The target was a cupin type-2 domain-containing protein from Gammaproteobacteria.

Target sequence: MNAKRNITTLIASGLLALSSLLPMAAQAGDHGAPTKAFTYAMDDNRLEWMNCPAFFAKGCQLAILQGDPSKPNSDVIFKTPGNYDLPEHWHSSAERMILIAGELDLSYEGQPTINIKPGMYIYGPAKLPHSGRCVSAEPCQLFIAFEGPLDAHEGHGH

Starting minibinder sequence: QEERRRRQREIAREEIRESYKKYKKARREARKNPTEESKRKLKMRRLMYLAYEGMFGPEVPPPR

The two are predicted to dock like this:
Amino acid sequence: MNAKRNITTLIASGLLALSSLLPMAAQAGDHGAPTKAFTYAMDDNRLEWMNCPAFFAKGCQLAILQGDPSKPNSDVIFKTPGNYDLPEHWHSSAERMILIAGELDLSYEGQPTINIKPGMYIYGPAKLPHSGRCVSAEPCQLFIAFEGPLDAHEGHGH
Amino acid sequence: QEERRRRQREIAREEIRESYKKYKKARREARKNPTEESKRKLKMRRLMYLAYEGMFGPEVPPPR
């Protein structure tokens, strides 16, 4: 609630009125999130794997677990081979992450390298360049929830 | 380094093109035979195409 802006109840009331005026269309557009629980195993054959951007070496893959990647709040699994370098890149969106398997070194610009083991949480701020390496012989698997749309940009910034 | 970036853009265009072809095929199939499976596949292929656009978009040429 942003009382400092002195934006009166019009914003809150207007949003409520819009919801009541467009019930069917609003459900389709505004609430595209799933309405039933579901699960994926990491080897689930319903997952469809995508190649990582071309500036990544071959072998890196992504799978969408849920959400529209052109909108906020999509969830993905990022998977690499073992002994694999992550090139320096950044995203327009922050990443909320947990390492599921393997052992991963991450280096965010201006910060020491962080060694990450399974079960560790990582918050990657929007627009902060980072690089890394899957240092285990086993593949690395990283759950990522993107706060905004999914993208990736090579280098340290533009 | 220009040749590396040019090759990366070519790869990106092919991935985007292939994902779009798969999306269009799934769309045609769901229109012809709308089952829960064909609808699920269509949704996933659309999301994959959108993800490739977001991930690879900076590597494609600017609009004409």
């Amino acid at each position: 609630m942003n009382a400092k802006r002195n934006i009166t109840t019009l914003i809150a009331s207007g949003l409520l009125a819009l919801s009541s005026l467009l019930p069917m269309a609003a459900q389709a557009g505004d609430h595209g999130a799933p309405t039933k629980a579901f699960t994926y195993a990491m080897d689930d054959n319903r997952l469809e794997w995508m190649n990582c951007p071309a500036f990544f070496a071959k072998g890196c893959q992504l799978a969408i677990l849920q959400g529209d990647p052109s909108k906020p709040n999509s969830d993905v699994i990022f998977k690499t081979p073992g002994n694999y370098d992550l090139p320096e890149h950044w995203h327009s969106s922050a990443e909320r992450m947990i390492l599921i398997a393997g052992e991963l070194d991450l280096s965010y610009e201006g910060q020491p390298t962080i060694n990450i083991k399974p079960g560790m949480y990582i918050y990657g701020p929007a627009k902060l360049p980072h690089s890394g390496r899957c240092v285990s012989a086993e593949p690395c698997q990283l759950f990522i929830a993107f706060e905004g749309p999914l993208d990736a940009h090579e280098g340290h910034g533009h | 380094q220009e040749e590396r970036r040019r090759r990366q853009r070519e790869i990106a265009r092919e991935e985007i093109r292939e994902s779009y072809k798969k999306y269009k095929k799934a769309r045609r199939e769901a229109r012809k035979n709308p089952t829960e499976e064909s609808k699920r596949k269509l949704k996933m292929r659309r999301l994959m195409y959108l993800a490739y656009e977001g991930m690879f978009g900076p590597e494609v040429p600017p609009p004409r």

All structures and binding outcomes described here were computed rather than measured.

The E59I mutant looked no different from the starting design in predicted binding. Neither glutamate nor isoleucine at this position in binder helix 2 made a persistent contact with the target, which may explain why removing the charge mattered little. The starting design remained the incumbent.

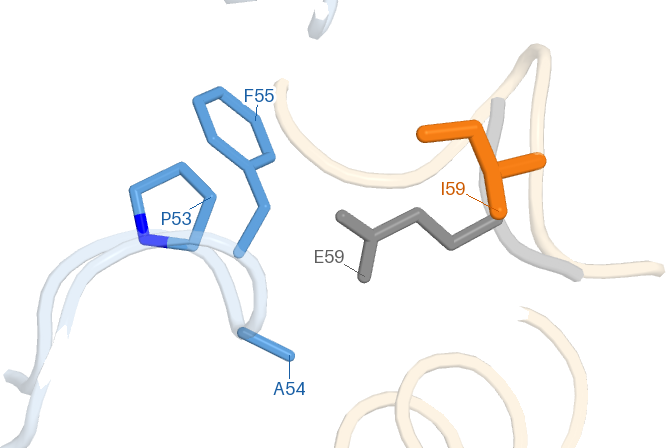
Binder substitution E59I near target P53, A54 and F55, with the old side chain in gray, the new one in orange and target residues in blue. Here and below, any dashes link polar atoms that lie close in one sampled model; a bond that most other predictions lack is treated as absent in the text.

Variant L47Y was predicted to behave as an improved binder and became the incumbent. In helix 2, the leucine had rested against target loop residues D68 and P69. Tyrosine kept those contacts and also reached target G67 and the strand residue I64. Its broad ring may have fitted the glycine- and proline-containing loop better than the branched leucine did.

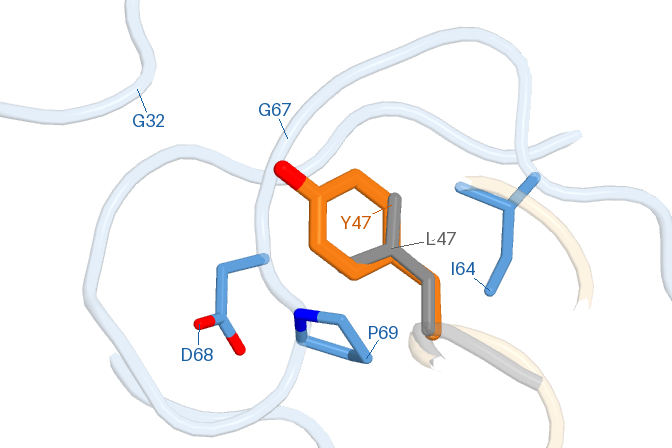
Binder substitution L47Y with target G32, I64, G67, D68 and P69.

The affinity of the E15M variant was estimated to be lower than that of the incumbent, and E15 was retained. This helix 1 glutamate had both lain against target N51 and hydrogen-bonded to it, whereas methionine kept only the nonbonded contact. A polar side chain probably suited the asparagine amide better than a hydrophobic one.

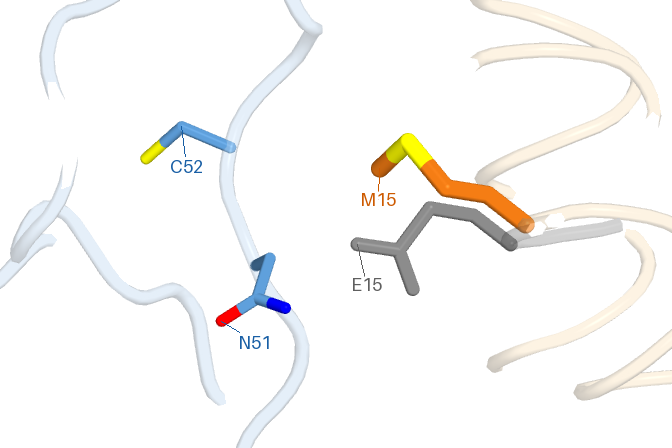
Binder substitution E15M with target N51 and C52.

The I11L mutant looked about level with the incumbent in the predictions and was not kept. Both isomers contacted target A54 from helix 1, suggesting that the small alanine surface accepted either branching pattern. Binder M44 also gained contact with target I64, without evident benefit.

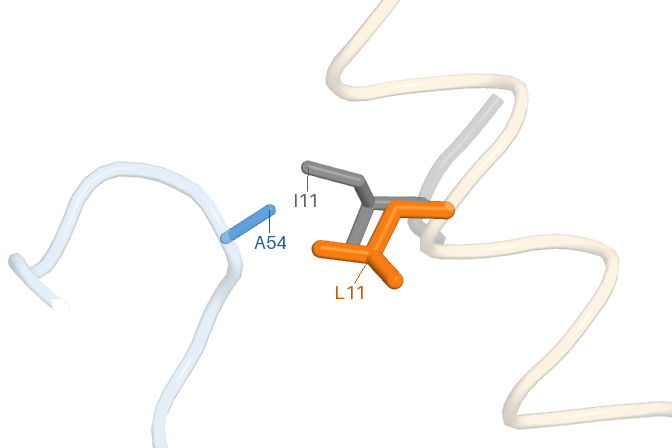
Binder substitution I11L with target A54.

Variant Q8M behaved in the calculations as a binder equivalent to the incumbent and was set aside. Methionine lay against target A54 and F55 from helix 1, as glutamine had. Greater hydrophobicity beside this nonpolar patch thus brought no clear advantage.

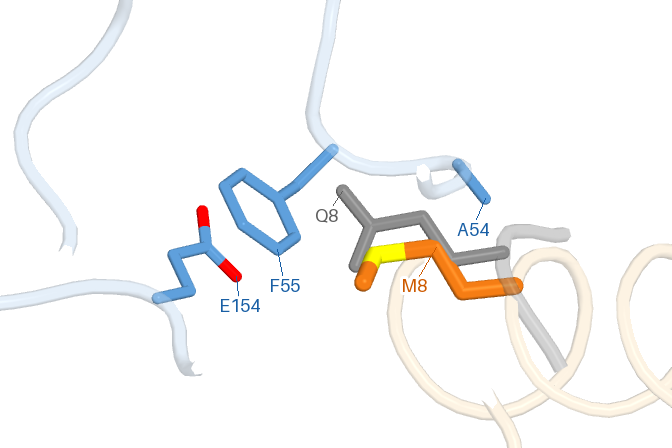
Binder substitution Q8M with target A54, F55 and E154.

For R45K+L50M+A51N+Y52F, the estimated affinity was far below that of the incumbent, and the variant was discarded. Before these helix 2 substitutions, binder R45 had formed a salt bridge with target E48, and binder L50 had grazed the target's D68–S70 loop. Binder A51 had sat against target M50 and P69, while binder Y52 had contacted target M50 and hydrogen-bonded to the backbone of target N51. The variant could not be placed reliably on the target, so its contacts were unknown. Crowding by asparagine at the alanine site and loss of the tyrosine hydroxyl were plausible causes, but neither was tested alone.

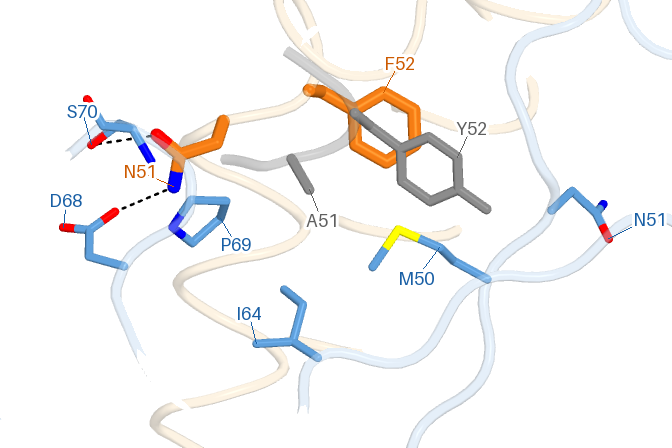
Binder substitutions A51N+Y52F with target M50, N51, I64, D68, P69 and S70.

The R45A+Y47E mutant appeared computationally to be neither a gain nor a loss, and was not adopted. Alanine gave up the salt bridge to target E48, and glutamate retained only target P69 from the surface that tyrosine had covered. Meanwhile, binder M44 gained contact with target E48, and binder M55 with target M50 and A152. These gains may have compensated, although the contacts did not fully explain the result. Neither R45 nor the ring at position 47 seemed indispensable.

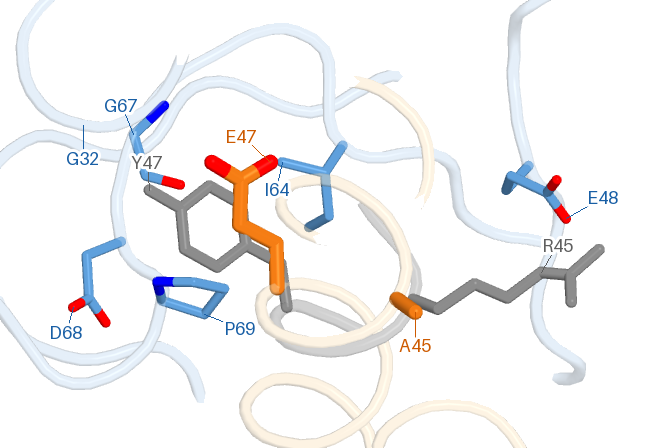
Binder substitutions R45A+Y47E with target E48, I64, G67, D68 and P69.

Variant L50K was modelled as a binder comparable to the incumbent, which stayed in place. Leucine had only brushed target D68, P69 and S70, whereas lysine settled against S70. It formed no salt bridge with target D68, so the added positive charge apparently went unused.

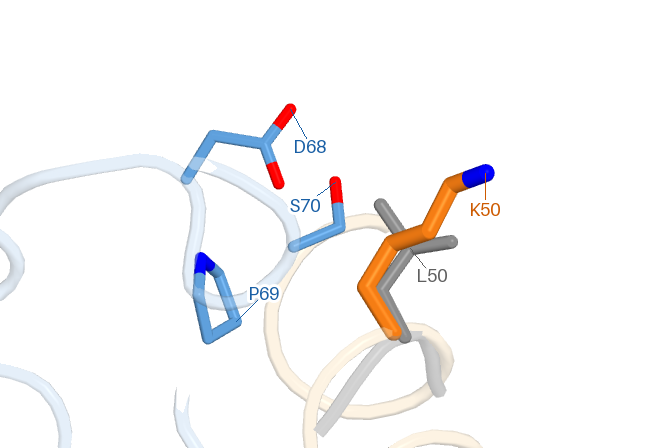
Binder substitution L50K with target D68, P69 and S70.

The computed affinity of Y47F+L50H exceeded that of the incumbent, and both substitutions were carried forward. Phenylalanine stayed against target G67, D68 and P69 but lost target I64, which binder M48 now touched. Histidine replaced leucine's marginal contact with hydrogen bonds to target D68 and S70 and close contact with P69 and S70. An imidazole offers both a flat surface and hydrogen-bonding nitrogens, a plausible match for this polar loop, although its contribution was not separated from that of Y47F.

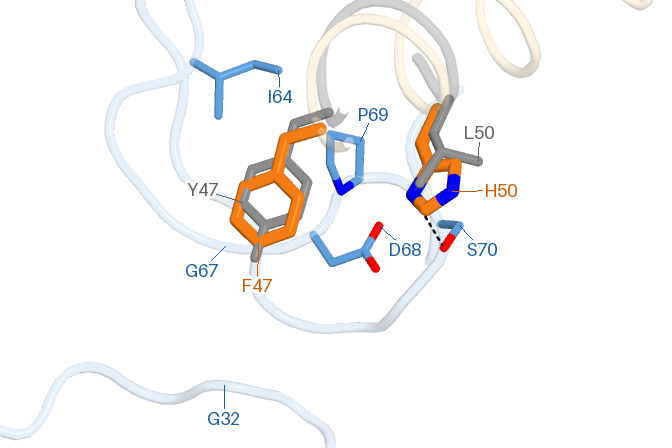
Binder substitutions Y47F+L50H with target I64, G67, D68, P69 and S70.

The F47S+P58F mutant looked like a step backward in predicted binding and was rejected. Serine touched target I64 and P69 and hydrogen-bonded to the G67 backbone, but no longer covered D68 as the ring had. Farther along helix 2, proline had rested on target H153, whereas phenylalanine found no stable partner. Binder H50 also lost contact with target P69, and binder M55 and F56 with target M50. Either substitution could have loosened the fit.

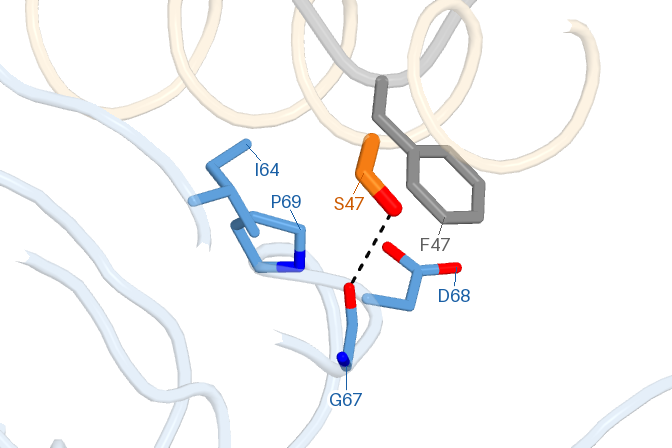
Binder substitution F47S with target I64, G67, D68 and P69.

Variant R5N+G54K+F56R+P58Y was predicted to be a compromised binder and was not retained. Binder F56 had lain across target M50, N51, C52 and P53, but arginine made no lasting contact there. Tyrosine at position 58 lost target H153, and asparagine at position 5 in helix 1 lost a glancing contact with target E154. Lysine at position 54 reached target S70 and L150, where glycine had only skimmed L150–A152. Removing an aromatic ring from a largely nonpolar surface was a likely cost, though the accompanying substitutions prevented a firm assignment.

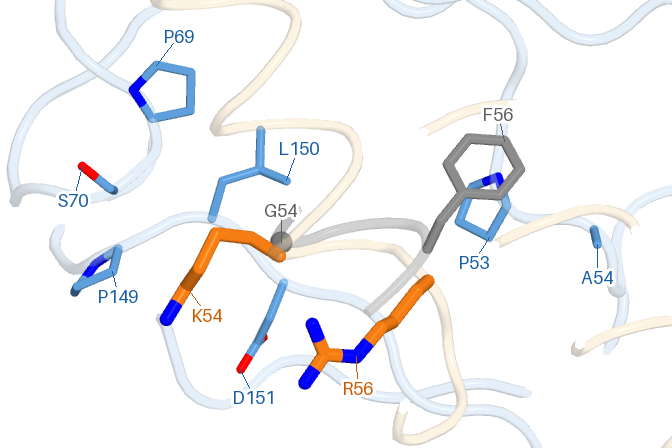
Binder substitutions G54K+F56R with target P53, A54, P69, S70, P149, L150 and D151.

The affinity of P58A+E59D was estimated to be close to that of the incumbent, and neither substitution was kept. Alanine preserved proline's contact with target H153, suggesting that a compact side chain sufficed there. The shorter aspartate lost only the faint contacts that glutamate had made with target P53, A54 and F55.

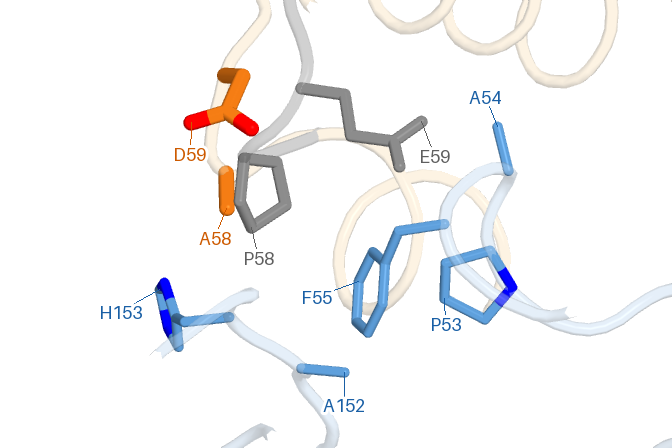
Binder substitutions P58A+E59D with target P53, A54, F55, A152 and H153.

The Q8L+K39R+M44R+F47Y mutant looked like an improvement in the predictions and became the incumbent. Leucine at position 8 contacted target A54 and F55, whereas glutamine in the preceding incumbent had touched only A54. In helix 2, arginine at position 44 replaced methionine's simple contact with target E48 by a salt bridge, joining binder R45 at that carboxylate. Position 39 had no persistent target contact before or after, and tyrosine at position 47 covered target G67–P69 as phenylalanine had. Charge pairing and added nonpolar contact could both have contributed, but no substitution was isolated.

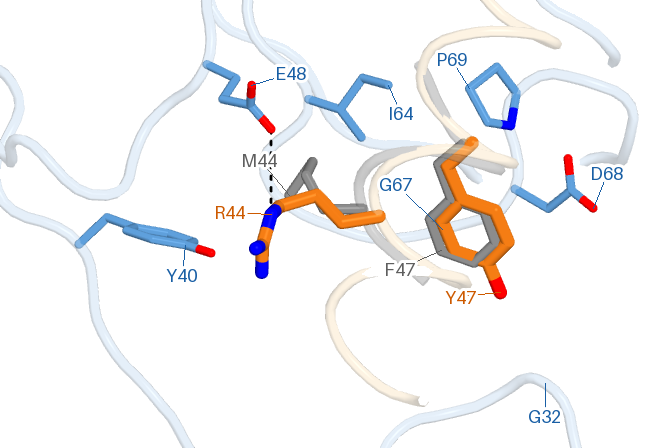
Binder substitutions M44R+F47Y with target Y40, E48, I64, G67, D68 and P69.

Variant R45Y+M48F behaved as a weaker binder in the calculations and was dropped. Tyrosine lay against target E48 but could not reproduce the arginine salt bridge. At position 48 in helix 2, phenylalanine kept methionine's contacts with target E48 and I64 but lost target M50, which binder F56 also ceased to touch. Because loss of R45 had been tolerated in an earlier background, a poor fit of the rigid ring near target M50 was a reasonable, though unproven, explanation.

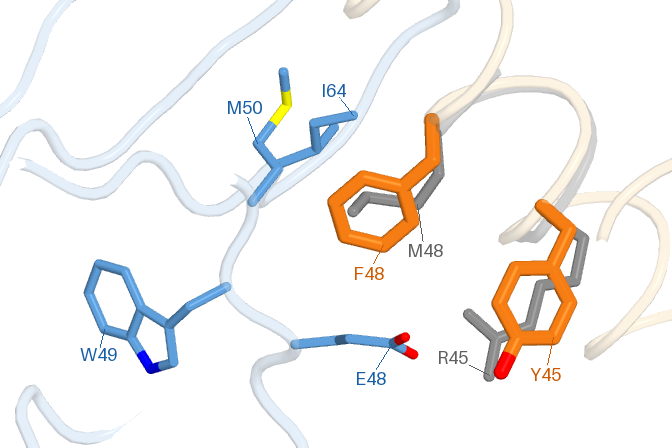
Binder substitutions R45Y+M48F with target E48, W49, M50 and I64.

The M48Q variant had an estimated affinity near that of the incumbent, and M48 was retained. Glutamine, flexible and similar in length to methionine, stayed against target M50 and hydrogen-bonded to target E48, while losing I64. Binder Y52 regained its hydrogen bond to the target N51 backbone, but binder M55 lost target M50, D151 and A152. The polar gains may have offset the reduced packing.

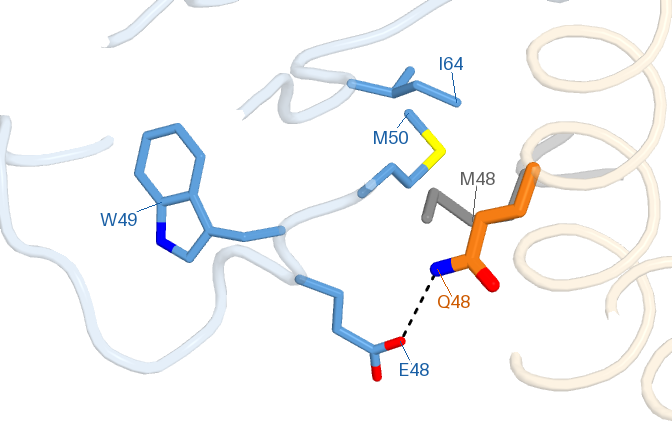
Binder substitution M48Q with target E48, W49, M50 and I64.

The E15F+R44Q+Y52M+P58S mutant appeared to be a setback in modelled binding and was rejected. Phenylalanine at position 15 touched target N51 and A54 but lacked glutamate's hydrogen bond to N51. Glutamine at position 44 exchanged the salt bridge for packing against target E48 and hydrogen bonds to the backbone of target E48 and I64. Methionine at position 52 kept target M50 and added N51, while serine at position 58 scarcely reached target H153. Binder H50 also lost its contact with target P69 and its hydrogen bond to S70. The new interactions apparently did not repay these losses, which could not be traced to one substitution.

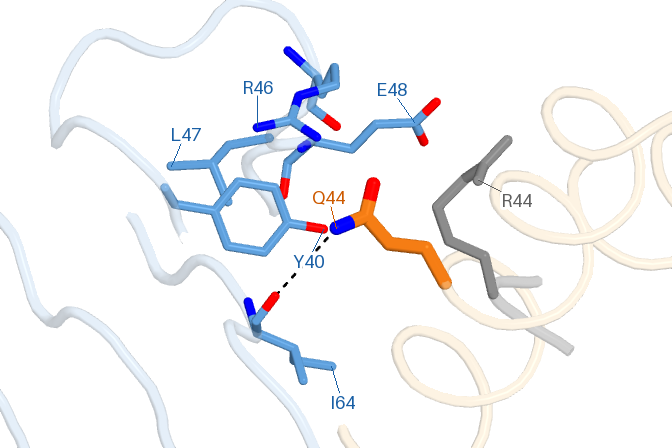
Binder substitution R44Q with target Y40, R46, L47, E48 and I64.

Variant E59I, made in the updated background, was predicted to bind about as well as the incumbent and was not adopted. Glutamate now lay near the similarly charged target E154, whereas isoleucine contacted target A54 and F55. Any benefit from relieving that repulsion may have been balanced by loss of the hydrogen bond between binder E15 and target N51.

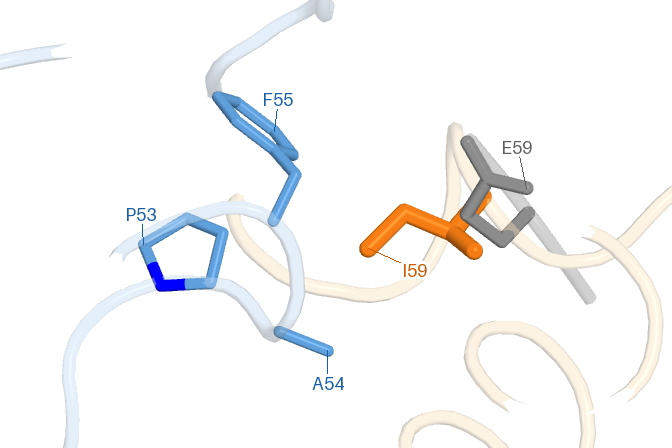
Binder substitution E59I with target P53, A54 and F55.

The best design overall carried Q8L+K39R+M44R+L47Y+L50H relative to the start. It was predicted to bind far better than the starting design, and its interface was modelled with confidence.

Final sequence: QEERRRRLREIAREEIRESYKKYKKARREARKNPTEESRRKLKRRRYMYHAYEGMFGPEVPPPR

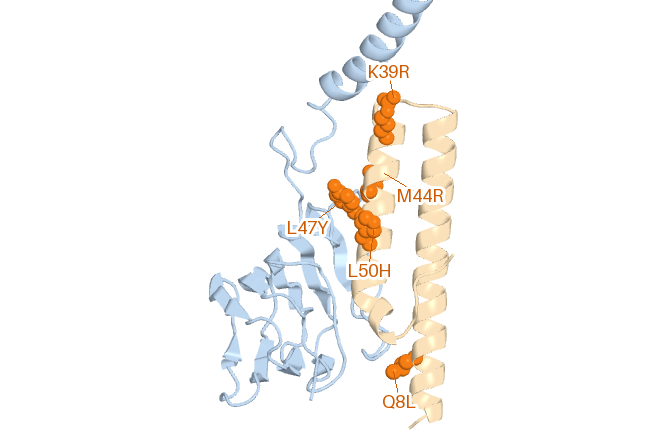
The final complex, with the target in pale blue, the binder in pale orange and side chains that differ from the start as orange spheres.

Taken together, the predictions favored a binder whose helix 2 covered target M50 and its surroundings with M48, A51, Y52, M55 and F56, a largely nonpolar set in which glutamine was tolerated at position 48. At the target's G67–S70 loop, the preferred designs combined an aromatic ring at binder position 47 with a hydrogen-bonding histidine at position 50. Arginines at binder positions 44 and 45 complemented target E48, although R45 and the ring at position 47 could be lost together in one background. A compact proline or alanine at binder position 58 maintained contact with target H153. From helix 1, the favored arrangement placed aliphatic side chains at positions 8 and 11 against the target's A54–F55 patch and glutamate at position 15 beside target N51.

The clearest single change to avoid was replacing binder E15 with the nonpolar methionine. With less certainty, because they appeared only in combinations, the predictions also disfavored serine at binder position 47, aromatic rings at positions 45, 48 and 58, asparagine in place of the small A51, replacement of Y52, and arginine in place of F56.